# Recognition of a PadR family regulator by an antibody Fv

The target was a PadR family transcriptional regulator from Actinoplanes rishiriensis, and the binder an antibody Fv. All structures and outcomes described here came from computer prediction, not from measurement in a laboratory.

Target sequence: MQRVDTTQLLKGVLDLAVLAVLRDEDGYGYDILRRLRAAGLDDVGDASVYGTLRRLFNAGFLNTYVVPSDEGPHRKYYALNAAGRAELQRSGKIWQGFASIMEDLLRDRGAA

Starting design: VH: QVQLQQSDAELVKPGASVKISCKASGYIPPDDDIHWVKQKPEQGLEWIGYINLFDGFAKYNEKFKGKATLTADKSSSTAYMQLNSLTSEDSAVYFCKMELIMYWGQGTTLTVSS VL: DIVMTQSQKFMSTSLGNRVSVTCKASQNIEKYLAWFQQKPGQSPKTLIYSATKRFSGVPDRFTGSGSGTDFTLTINNVQSEDLAEYFCQQQFRLPFTFGGGTKLEIK

Folding the sequences together gives this model.
Amino acid sequence: MQRVDTTQLLKGVLDLAVLAVLRDEDGYGYDILRRLRAAGLDDVGDASVYGTLRRLFNAGFLNTYVVPSDEGPHRKYYALNAAGRAELQRSGKIWQGFASIMEDLLRDRGAA
Amino acid sequence: QVQLQQSDAELVKPGASVKISCKASGYIPPDDDIHWVKQKPEQGLEWIGYINLFDGFAKYNEKFKGKATLTADKSSSTAYMQLNSLTSEDSAVYFCKMELIMYWGQGTTLTVSS
Amino acid sequence: DIVMTQSQKFMSTSLGNRVSVTCKASQNIEKYLAWFQQKPGQSPKTLIYSATKRFSGVPDRFTGSGSGTDFTLTINNVQSEDLAEYFCQQQFRLPFTFGGGTKLEIK
């Protein structure tokens, strides 16, 4: 594990956040965006969330189903499958390790 | 309620190309996809691929790469499928459908005749 | 690719009977299976999604069951309008593949 592309880090951050949100409950795109913003990711936009959902679905981590609605638009729900749960665990560990490294690098290292 | 209207039946010569349209009416969510399916009487149904009307992103079944090209016109809510280098094996009914399980177009019959 | 097998190509029954159409996946697809009905000369119509959930407007005599690799569409109290071909489709992983179909005939 020698180098991490900045592009990969950016993808990993939003990818990981979407996986984490879907672990708790299935959701549709706007709902997922709303939950991400409620968690503090205020600057995340629609296009980024929908692009992330497509990427994760095509990678085999999500499945979708449509819920019919009598009163509004039908909604496409995204669900985390078994592969997606495994990926959340794997990517979460990588992120935690990276965050720990960065926290150490950014800390003032006086007489430690 | 979303409705899907496909273009009329086509009779074409081998080696030609054809472009089949699928117009959606009603509200379409940004992550809603148009899927294309081929049906031959004795061979059943085959998934060709999908396209997003919002951003034009397309994904193909490997079997149809090079045969089919999916495009979209967001302003008219219309998806297109172009079939190239036609042979008699391409004679079939082609369906578009909104999402995997909800709405199917009426189908477009393609006949490739020498 | 995930292979979907409908072992019975034809089934024949009488009005009021109960029939079961089976579909088997070549690998675990969890609940991500749909059932479609196609009447002669018509487009397919969705009956069941997520293996067990009836689509809006589908009569309750249609029920879906199963998960993993073995799935069943059950039609109770068969009616004359149920003359059709029935397909399963896995929606677990691209490419989304269909079963070969089961044609239901009404005596």
């Amino acid at each position: 594990m020698q180098r991490v592309d900045t592009t990969q880090l950016l993808k990993g951050v939003l990818d990981l956040a979407v996986l984490a949100v879907l672990r708790d409950e299935d959701g549709y795109g706007y709902d997922i965006l709303r939950r991400l913003r409620a968690a503090g990711l205020d600057d995340v936009g629609d296009a980024s969330v929908y692009g992330t959902l497509r990427r994760l679905f095509n990678a085999g981590f999500l499945n979708t189903y449509v819920v019919p609605s009598d009163e509004g638009p039908h909604r496409k729900y995204y669900a985390l499958n078994a592969a997606g749960r495994a990926e959340l665990q794997r990517s979460g560990k990588i992120w935690q390790g990276f965050a720990s490294i960065m926290e150490d690098l950014l800390r003032d290292r006086g007489a430690a | 309620q979303v409705q899907l209207q496909q273009s009329d039946a086509e009779l074409v010569k081998p080696g030609a190309s054809v472009k089949i349209s699928c117009k959606a009416s009603g509200y379409i969510p940004p992550d809603d996809d148009i899927h294309w399916v081929k049906q031959k009487p004795e061979q059943g149904l085959e998934w060709i691929g999908y396209i997003n009307l919002f951003d034009g992103f397309a994904k193909y079944n490997e079997k149809f790469k090079g045969k089919a090209t999916l495009t979209a016109d967001k302003s008219s809510s219309t998806a297109y499928m172009q079939l190239n280098s036609l042979t008699s094996e391409d004679s079939a009914v082609y369906f578009c459908k909104m999402e995997l399980i909800m709405y199917w177009g009426q189908g477009t019959t393609l006949t490739v005749s020498s | 690719d995930i292979v979907m097998t409908q072992s019975q190509k034809f089934m024949s029954t009488s009005l009021g009977n109960r029939v079961s159409v089976t579909c088997k996946a070549s690998q675990n697809i969890e609940k991500y299976l749909a059932w479609f009905q196609q009447k002669p000369g018509q487009s397919p119509k969705t009956l069941i999604y997520s293996a067990t959930k009836r689509f809006s407007g589908v009569p309750d005599r249609f029920t879906g069951s199963g998960s993993g690799t073995d799935f069943t569409l059950t039609i109770n109290n068969v009616q004359s309008e149920d003359l059709a071909e029935y397909f399963c489709q896995q929606q677990f992983r691209l490419p989304f593949t269909f079963g070969g179909g089961t044609k239901l005939e009404i005596k």

Binder residues are marked HC (heavy chain) or LC (light chain) and numbered sequentially along each chain; unmarked residues belong to the target.

The starting design spanned a helical face and neighbouring strands. On the helical side, HC Pro30 and HC Asp31 lay against Tyr50, HC Asp55 and HC Phe57 met Arg54, and LC Leu94 and LC Phe96 rested on Phe57. Along the strands, HC Asp33 and HC Glu99 formed salt bridges with Lys76, HC Met102 covered Val66, and the light chain hydrogen-bonded to Asn63. LC Tyr49 and LC Phe55 flanked the loop residue Pro68.

## 1. HC M102L

HC Met102, in CDR-H3, lay against Val66. The leucine mutant was predicted to bind more strongly than the starting design and became the current lead. HC Leu102 kept the Val66 contact and also reached His74. A branched, less flexible hydrophobic side chain probably fitted this surface more snugly.

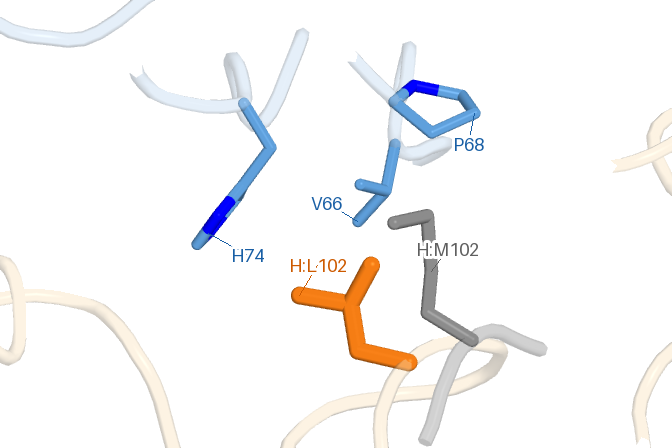
HC M102L with Val66, Pro68 and His74; in close-ups the old side chain is gray, the new one orange and target residues blue. Dashes in these pictures mark polar contacts in a single prediction; the discussion ignores those that don't recur across predictions.

## 2. HC N52Q + LC Y32H + LC S50A

HC Asn52 (CDR-H2) grazed Arg54, LC Tyr32 (CDR-L1) rested on Asn63, and LC Ser50 (CDR-L2) brushed Tyr65. Predicted binding deteriorated, and the changes were dropped. HC Gln52 gained a hydrogen bond to Arg54 and LC His32 still met Asn63, while LC Ala50 lost touch. The smaller histidine ring may have covered the strand less well, but no change was tested alone.

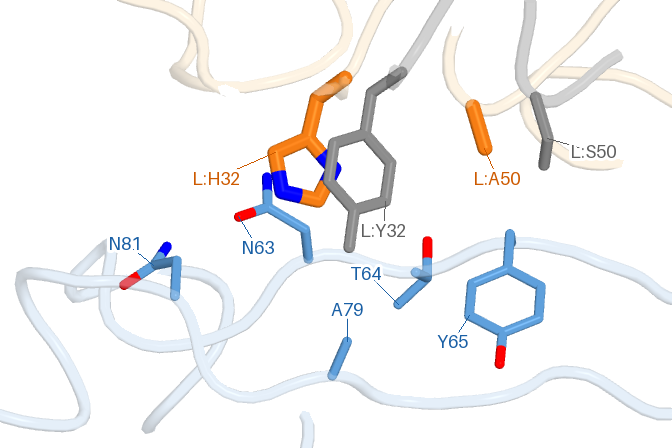
LC Y32H + LC S50A with Asn63, Thr64 and Tyr65.

## 3. LC F55T

LC Phe55, in CDR-L2, leaned on Pro68. In the model, threonine left the binder worse at binding, so phenylalanine stayed. LC Thr55 made no lasting contact, and a new hydrogen bond from LC Tyr49 to the Val66 backbone did not compensate. Aromatic rings stack well against proline, and threonine was probably too short to reach the loop.

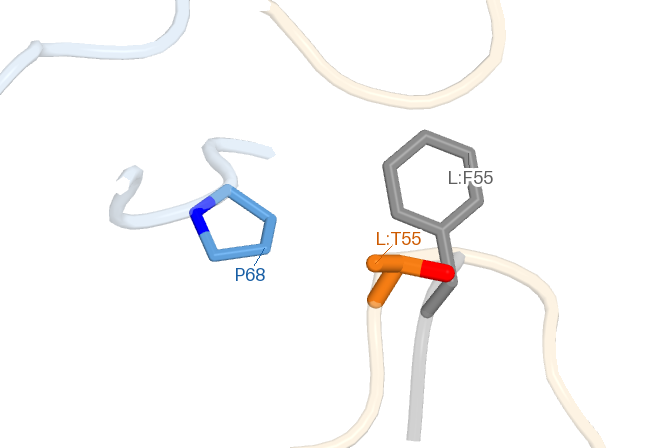
LC F55T with Pro68.

## 4. HC D55L + LC L94M

HC Asp55 (CDR-H2) formed a salt bridge with Arg54, and LC Leu94 (CDR-L3) sat against Phe57. In a word, the prediction was worse, and the lead stood. HC Leu55 made no stable contact and LC Met94 only skimmed Phe57, although HC Asp33 and HC Tyr50 now engaged Arg54. The lost charge pair, the looser hydrophobic fit, or both could have been responsible.

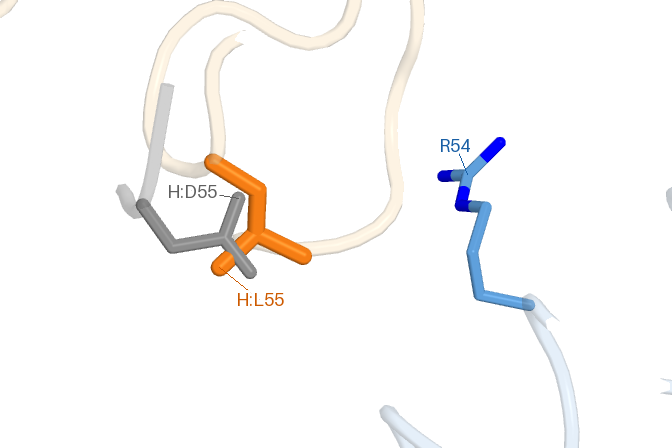
HC D55L with Arg54.

## 5. HC P29G + LC Q91N

In the current lead, HC Pro29 (CDR-H1) only grazed His74, and LC Gln91 (CDR-L3) only grazed Asn63. The mutant was expected to bind about as strongly as the lead and was not adopted. HC Gly29 lost contact, while LC Asn91 lightly touched Asn63 and Thor64's neighbourhood along the strand. Neither original side chain appeared to contribute much.

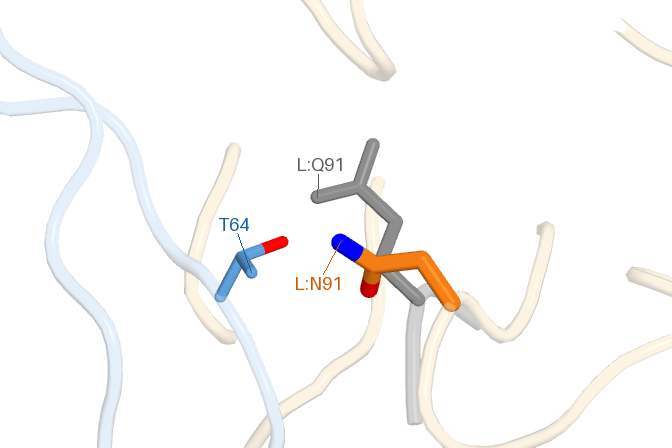
LC Q91N with Thr64.

## 6. LC R93N

LC Arg93, in CDR-L3, donated a hydrogen bond to the backbone of Gly60. Computed binding remained comparable, and arginine was retained. LC Asn93 had no persistent contact with the target. A bond from a long, mobile side chain may be worth little when water can replace it.

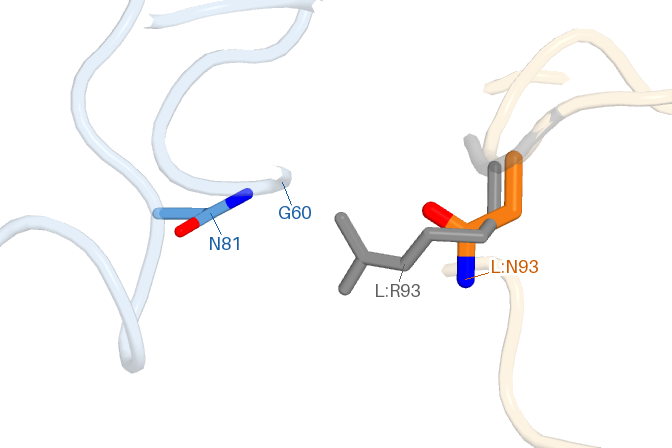
LC R93N with Gly60 and Asn81.

## 7. LC E30I + LC S56D

LC Glu30 (CDR-L1) had no regular partner, whereas LC Ser56 (CDR-L2) hydrogen-bonded to Asp70. The pair left the modelled binder worse at binding and was discarded. LC Ile30 remained out of contact, and LC Asp56 lost the bond to Asp70, merely brushing His74. Repulsion between the aspartates was a plausible cause, though an indirect effect of the isoleucine could not be excluded.

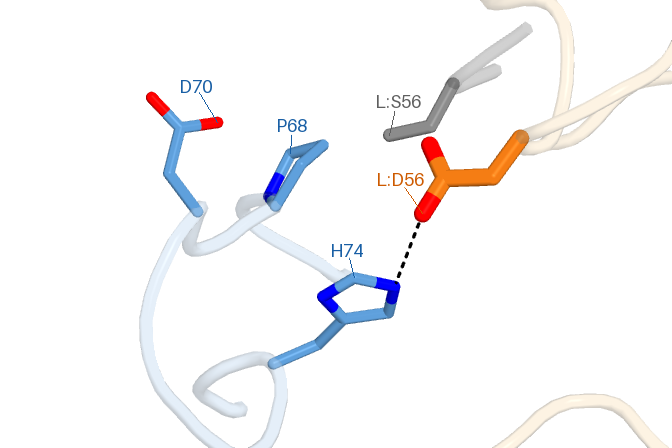
LC S56D with Pro68, Asp70 and His74.

## 8. HC E99T

HC Glu99, in CDR-H3, lay against Val66 and Lys76 and formed a salt bridge with the lysine. The predicted effect was neutral, and the lead was unchanged. HC Thr99 touched both residues only lightly. The salt bridge thus seemed dispensable, perhaps because it scarcely repaid the cost of stripping water from a carboxylate beside Val66.

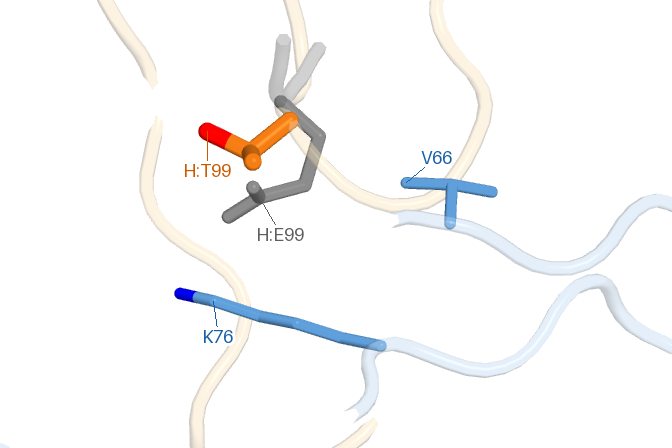
HC E99T with Val66 and Lys76.

## 9. LC Y49F

The framework residue LC Tyr49 rested on Pro68. The mutant was predicted to bind about as well as the current lead and was not carried forward. LC Phe49 preserved the contact, suggesting that the hydroxyl added little to this nonpolar interaction.

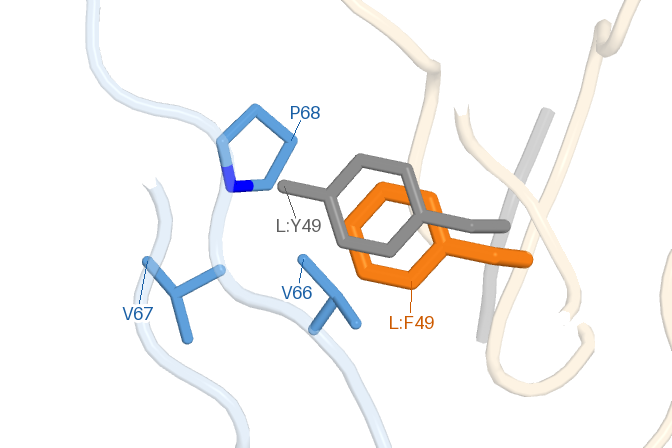
LC Y49F with Val66, Val67 and Pro68.

## 10. HC P29E + HC E99L

HC Pro29 brushed His74, while HC Glu99 contacted Val66 and paired with Lys76. Predicted binding improved, and this mutant became the current lead. HC Leu99 gave up the salt bridge but stayed against Val66, and HC Glu29 lightly touched Tyr50 and Arg75. Elsewhere, HC Lys59 met Asn58 and HC Tyr103 met His74. Leucine may have covered the valine better than glutamate or the small threonine, and the new acid may have suited Arg75; their contributions were not separated.

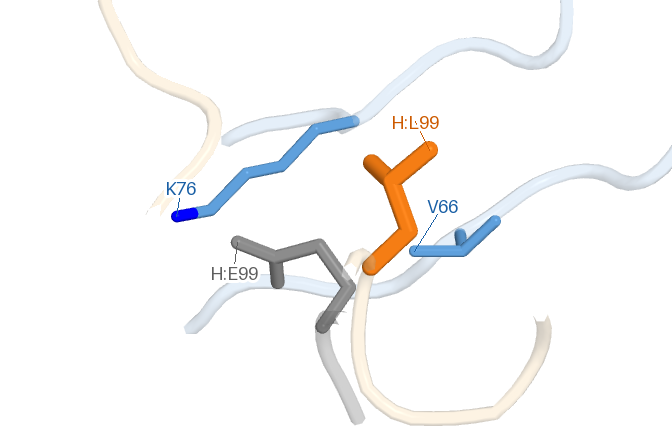
HC E99L with Val66 and Lys76.

## 11. HC D31Y

HC Asp31, in CDR-H1, lay against Tyr50 and hydrogen-bonded to Tyr78 and, through its backbone, to Lys76. In the model, tyrosine made the binder worse, and the lead was kept. HC Tyr31 spread across Gly29, Tyr30, Val49, Tyr50 and Leu53 and bonded to the Asp46 backbone. However, the original hydrogen bonds vanished, and HC Pro30 left Tyr50. In this setting, the broader contact apparently failed to repay those losses.

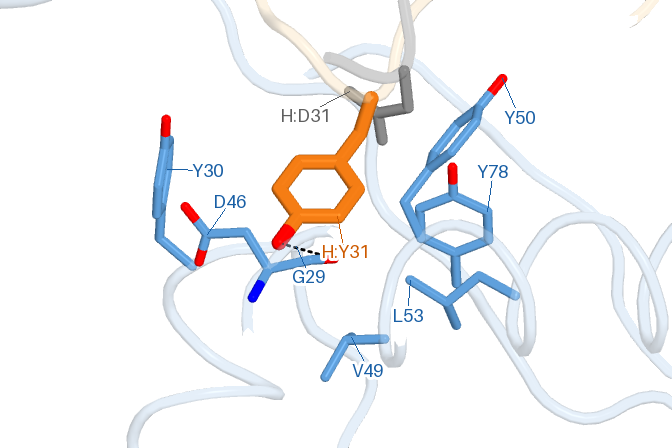
HC D31Y with Tyr30, Asp46, Tyr50, Leu53 and Tyr78.

## 12. LC F92S + LC L94F

In CDR-L3, LC Phe92 lay against Asn63 and bonded to it through the backbone, while LC Leu94 met Phe57. The prediction was much worse, and both changes were rejected. LC Ser92 kept the hydrogen bond but lost the side-chain contact, and LC Phe94 touched Phe57 and Asn58. Uncovering Asn63, crowding the helix with a larger ring, or both may have caused the steep decline.

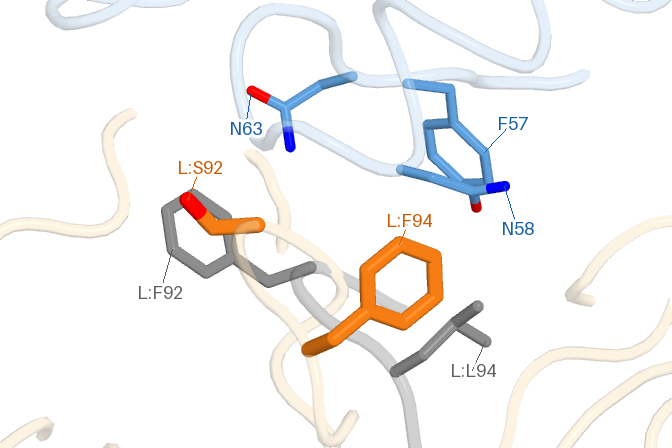
LC F92S + LC L94F with Phe57, Asn58 and Asn63.

## 13. HC D31I

HC Asp31 still contacted Tyr50 and hydrogen-bonded to Lys76 and Tyr78. The isoleucine mutant was expected to bind less strongly than the current lead and was set aside. HC Ile31 nestled among Tyr50, Leu53 and Tyr78 without those bonds, and HC Tyr103 lost a hydrogen bond to His74. Again, added nonpolar contact alone seemed insufficient to replace the polar interactions.

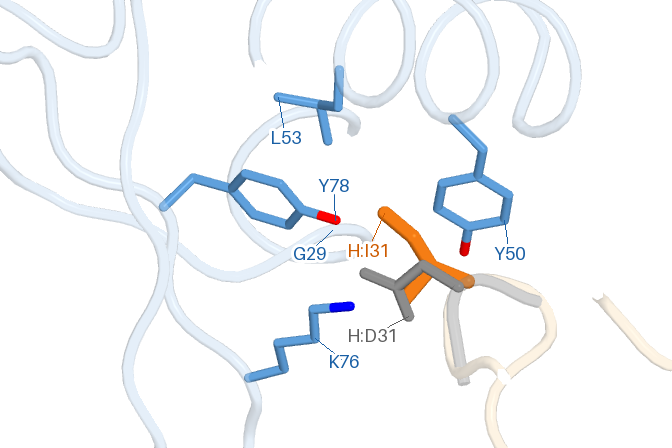
HC D31I with Tyr50, Leu53, Lys76 and Tyr78.

## 14. HC D31Y + LC Y49M + LC Q91V

HC Asp31 engaged Tyr50, Lys76 and Tyr78, LC Tyr49 rested on Pro68, and LC Gln91 had no consistent contact. Computed binding improved, giving a new lead. HC Tyr31 now lay against Asp46, Ala47 and Tyr50, LC Met49 spanned Val66 and Pro68, and LC Val91 grazed Thr64. HC Tyr50 gained contact with Arg54, HC Leu99 with His74 and LC Tyr32 with Thr64, while HC Ile101 left Val66 and HC Tyr103 left His74.

Because HC D31Y alone had been unfavourable, the gain probably depended on one or both light-chain changes. They may have outweighed its cost or let the ring settle differently.

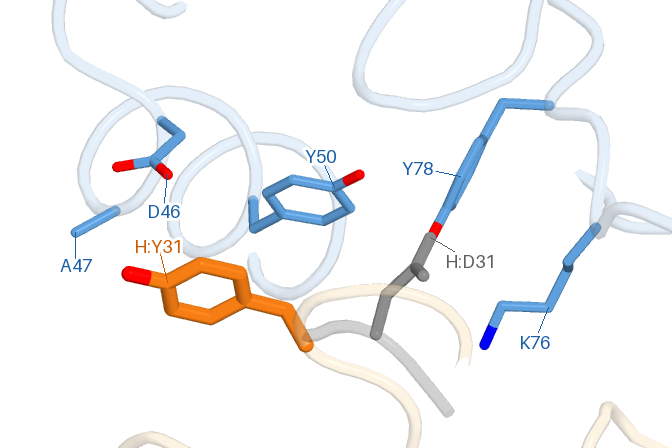
HC D31Y with Asp46, Ala47, Tyr50, Lys76 and Tyr78.

## 15. HC F57W + LC Y32K + LC F92D

HC Phe57 (CDR-H2) lay against Arg54, LC Tyr32 covered Asn63, Thr64 and Tyr65, and LC Phe92 contacted and hydrogen-bonded to Asn63. The modelled binder became far worse at binding, and the lead stood. The complex could not be placed reliably, so no new contacts could be assigned. Exchanging the rings over the strand for charged groups was a plausible cause, although the bulkier tryptophan may have contributed.

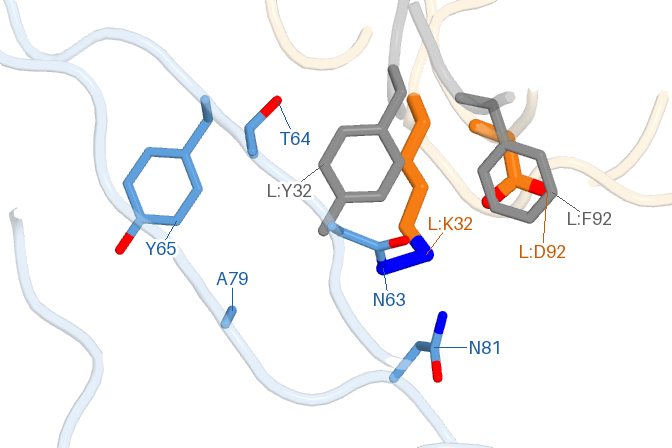
LC Y32K + LC F92D with Asn63, Thr64 and Tyr65.

## What the predictions favor

The best design was mutant 14, carrying HC P29E + HC D31Y + HC E99L + HC M102L + LC Y49M + LC Q91V. It was predicted to bind far better than the starting design, with a confidently modelled interface.

Final design: VH: QVQLQQSDAELVKPGASVKISCKASGYIEPYDDIHWVKQKPEQGLEWIGYINLFDGFAKYNEKFKGKATLTADKSSSTAYMQLNSLTSEDSAVYFCKMLLILYWGQGTTLTVSS VL: DIVMTQSQKFMSTSLGNRVSVTCKASQNIEKYLAWFQQKPGQSPKTLIMSATKRFSGVPDRFTGSGSGTDFTLTINNVQSEDLAEYFCQQVFRLPFTFGGGTKLEIK

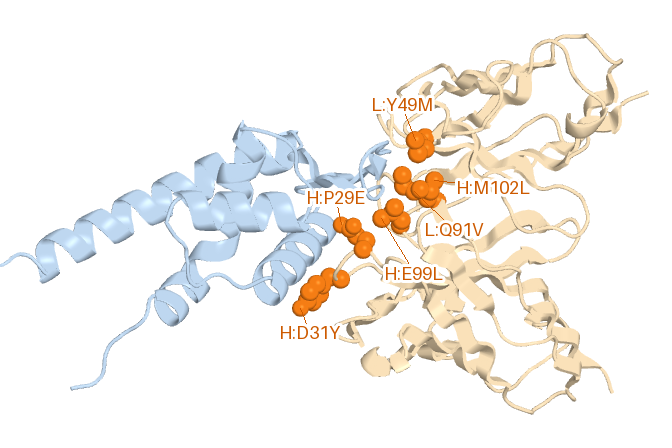
The whole final complex, with the target pale blue, the binder pale orange and side chains that differ from the start as orange spheres.

The predictions favored hydrophobic cover over Val66, Pro68 and His74, supplied by leucines at HC 99, 100 and 102, LC Met49 and LC Phe55. Aromatic rings at LC 32 and 92 suited the strand around Asn63, while LC Leu94 and LC Phe96 served Phe57. Acids at HC 29, 33 and 55 paired with Arg75, Lys76 and Arg54 respectively, with HC Phe57 also against Arg54. The polar contacts of HC Glu99 and LC Arg93 appeared expendable.

The predictions argued against shrinking LC Phe55, or placing a bulky residue at HC 31 without supporting changes. Evidence from combined changes also cautioned against removing the rings at LC 32 and 92, replacing HC Asp55 or LC Leu94, and putting an acid near Asp70.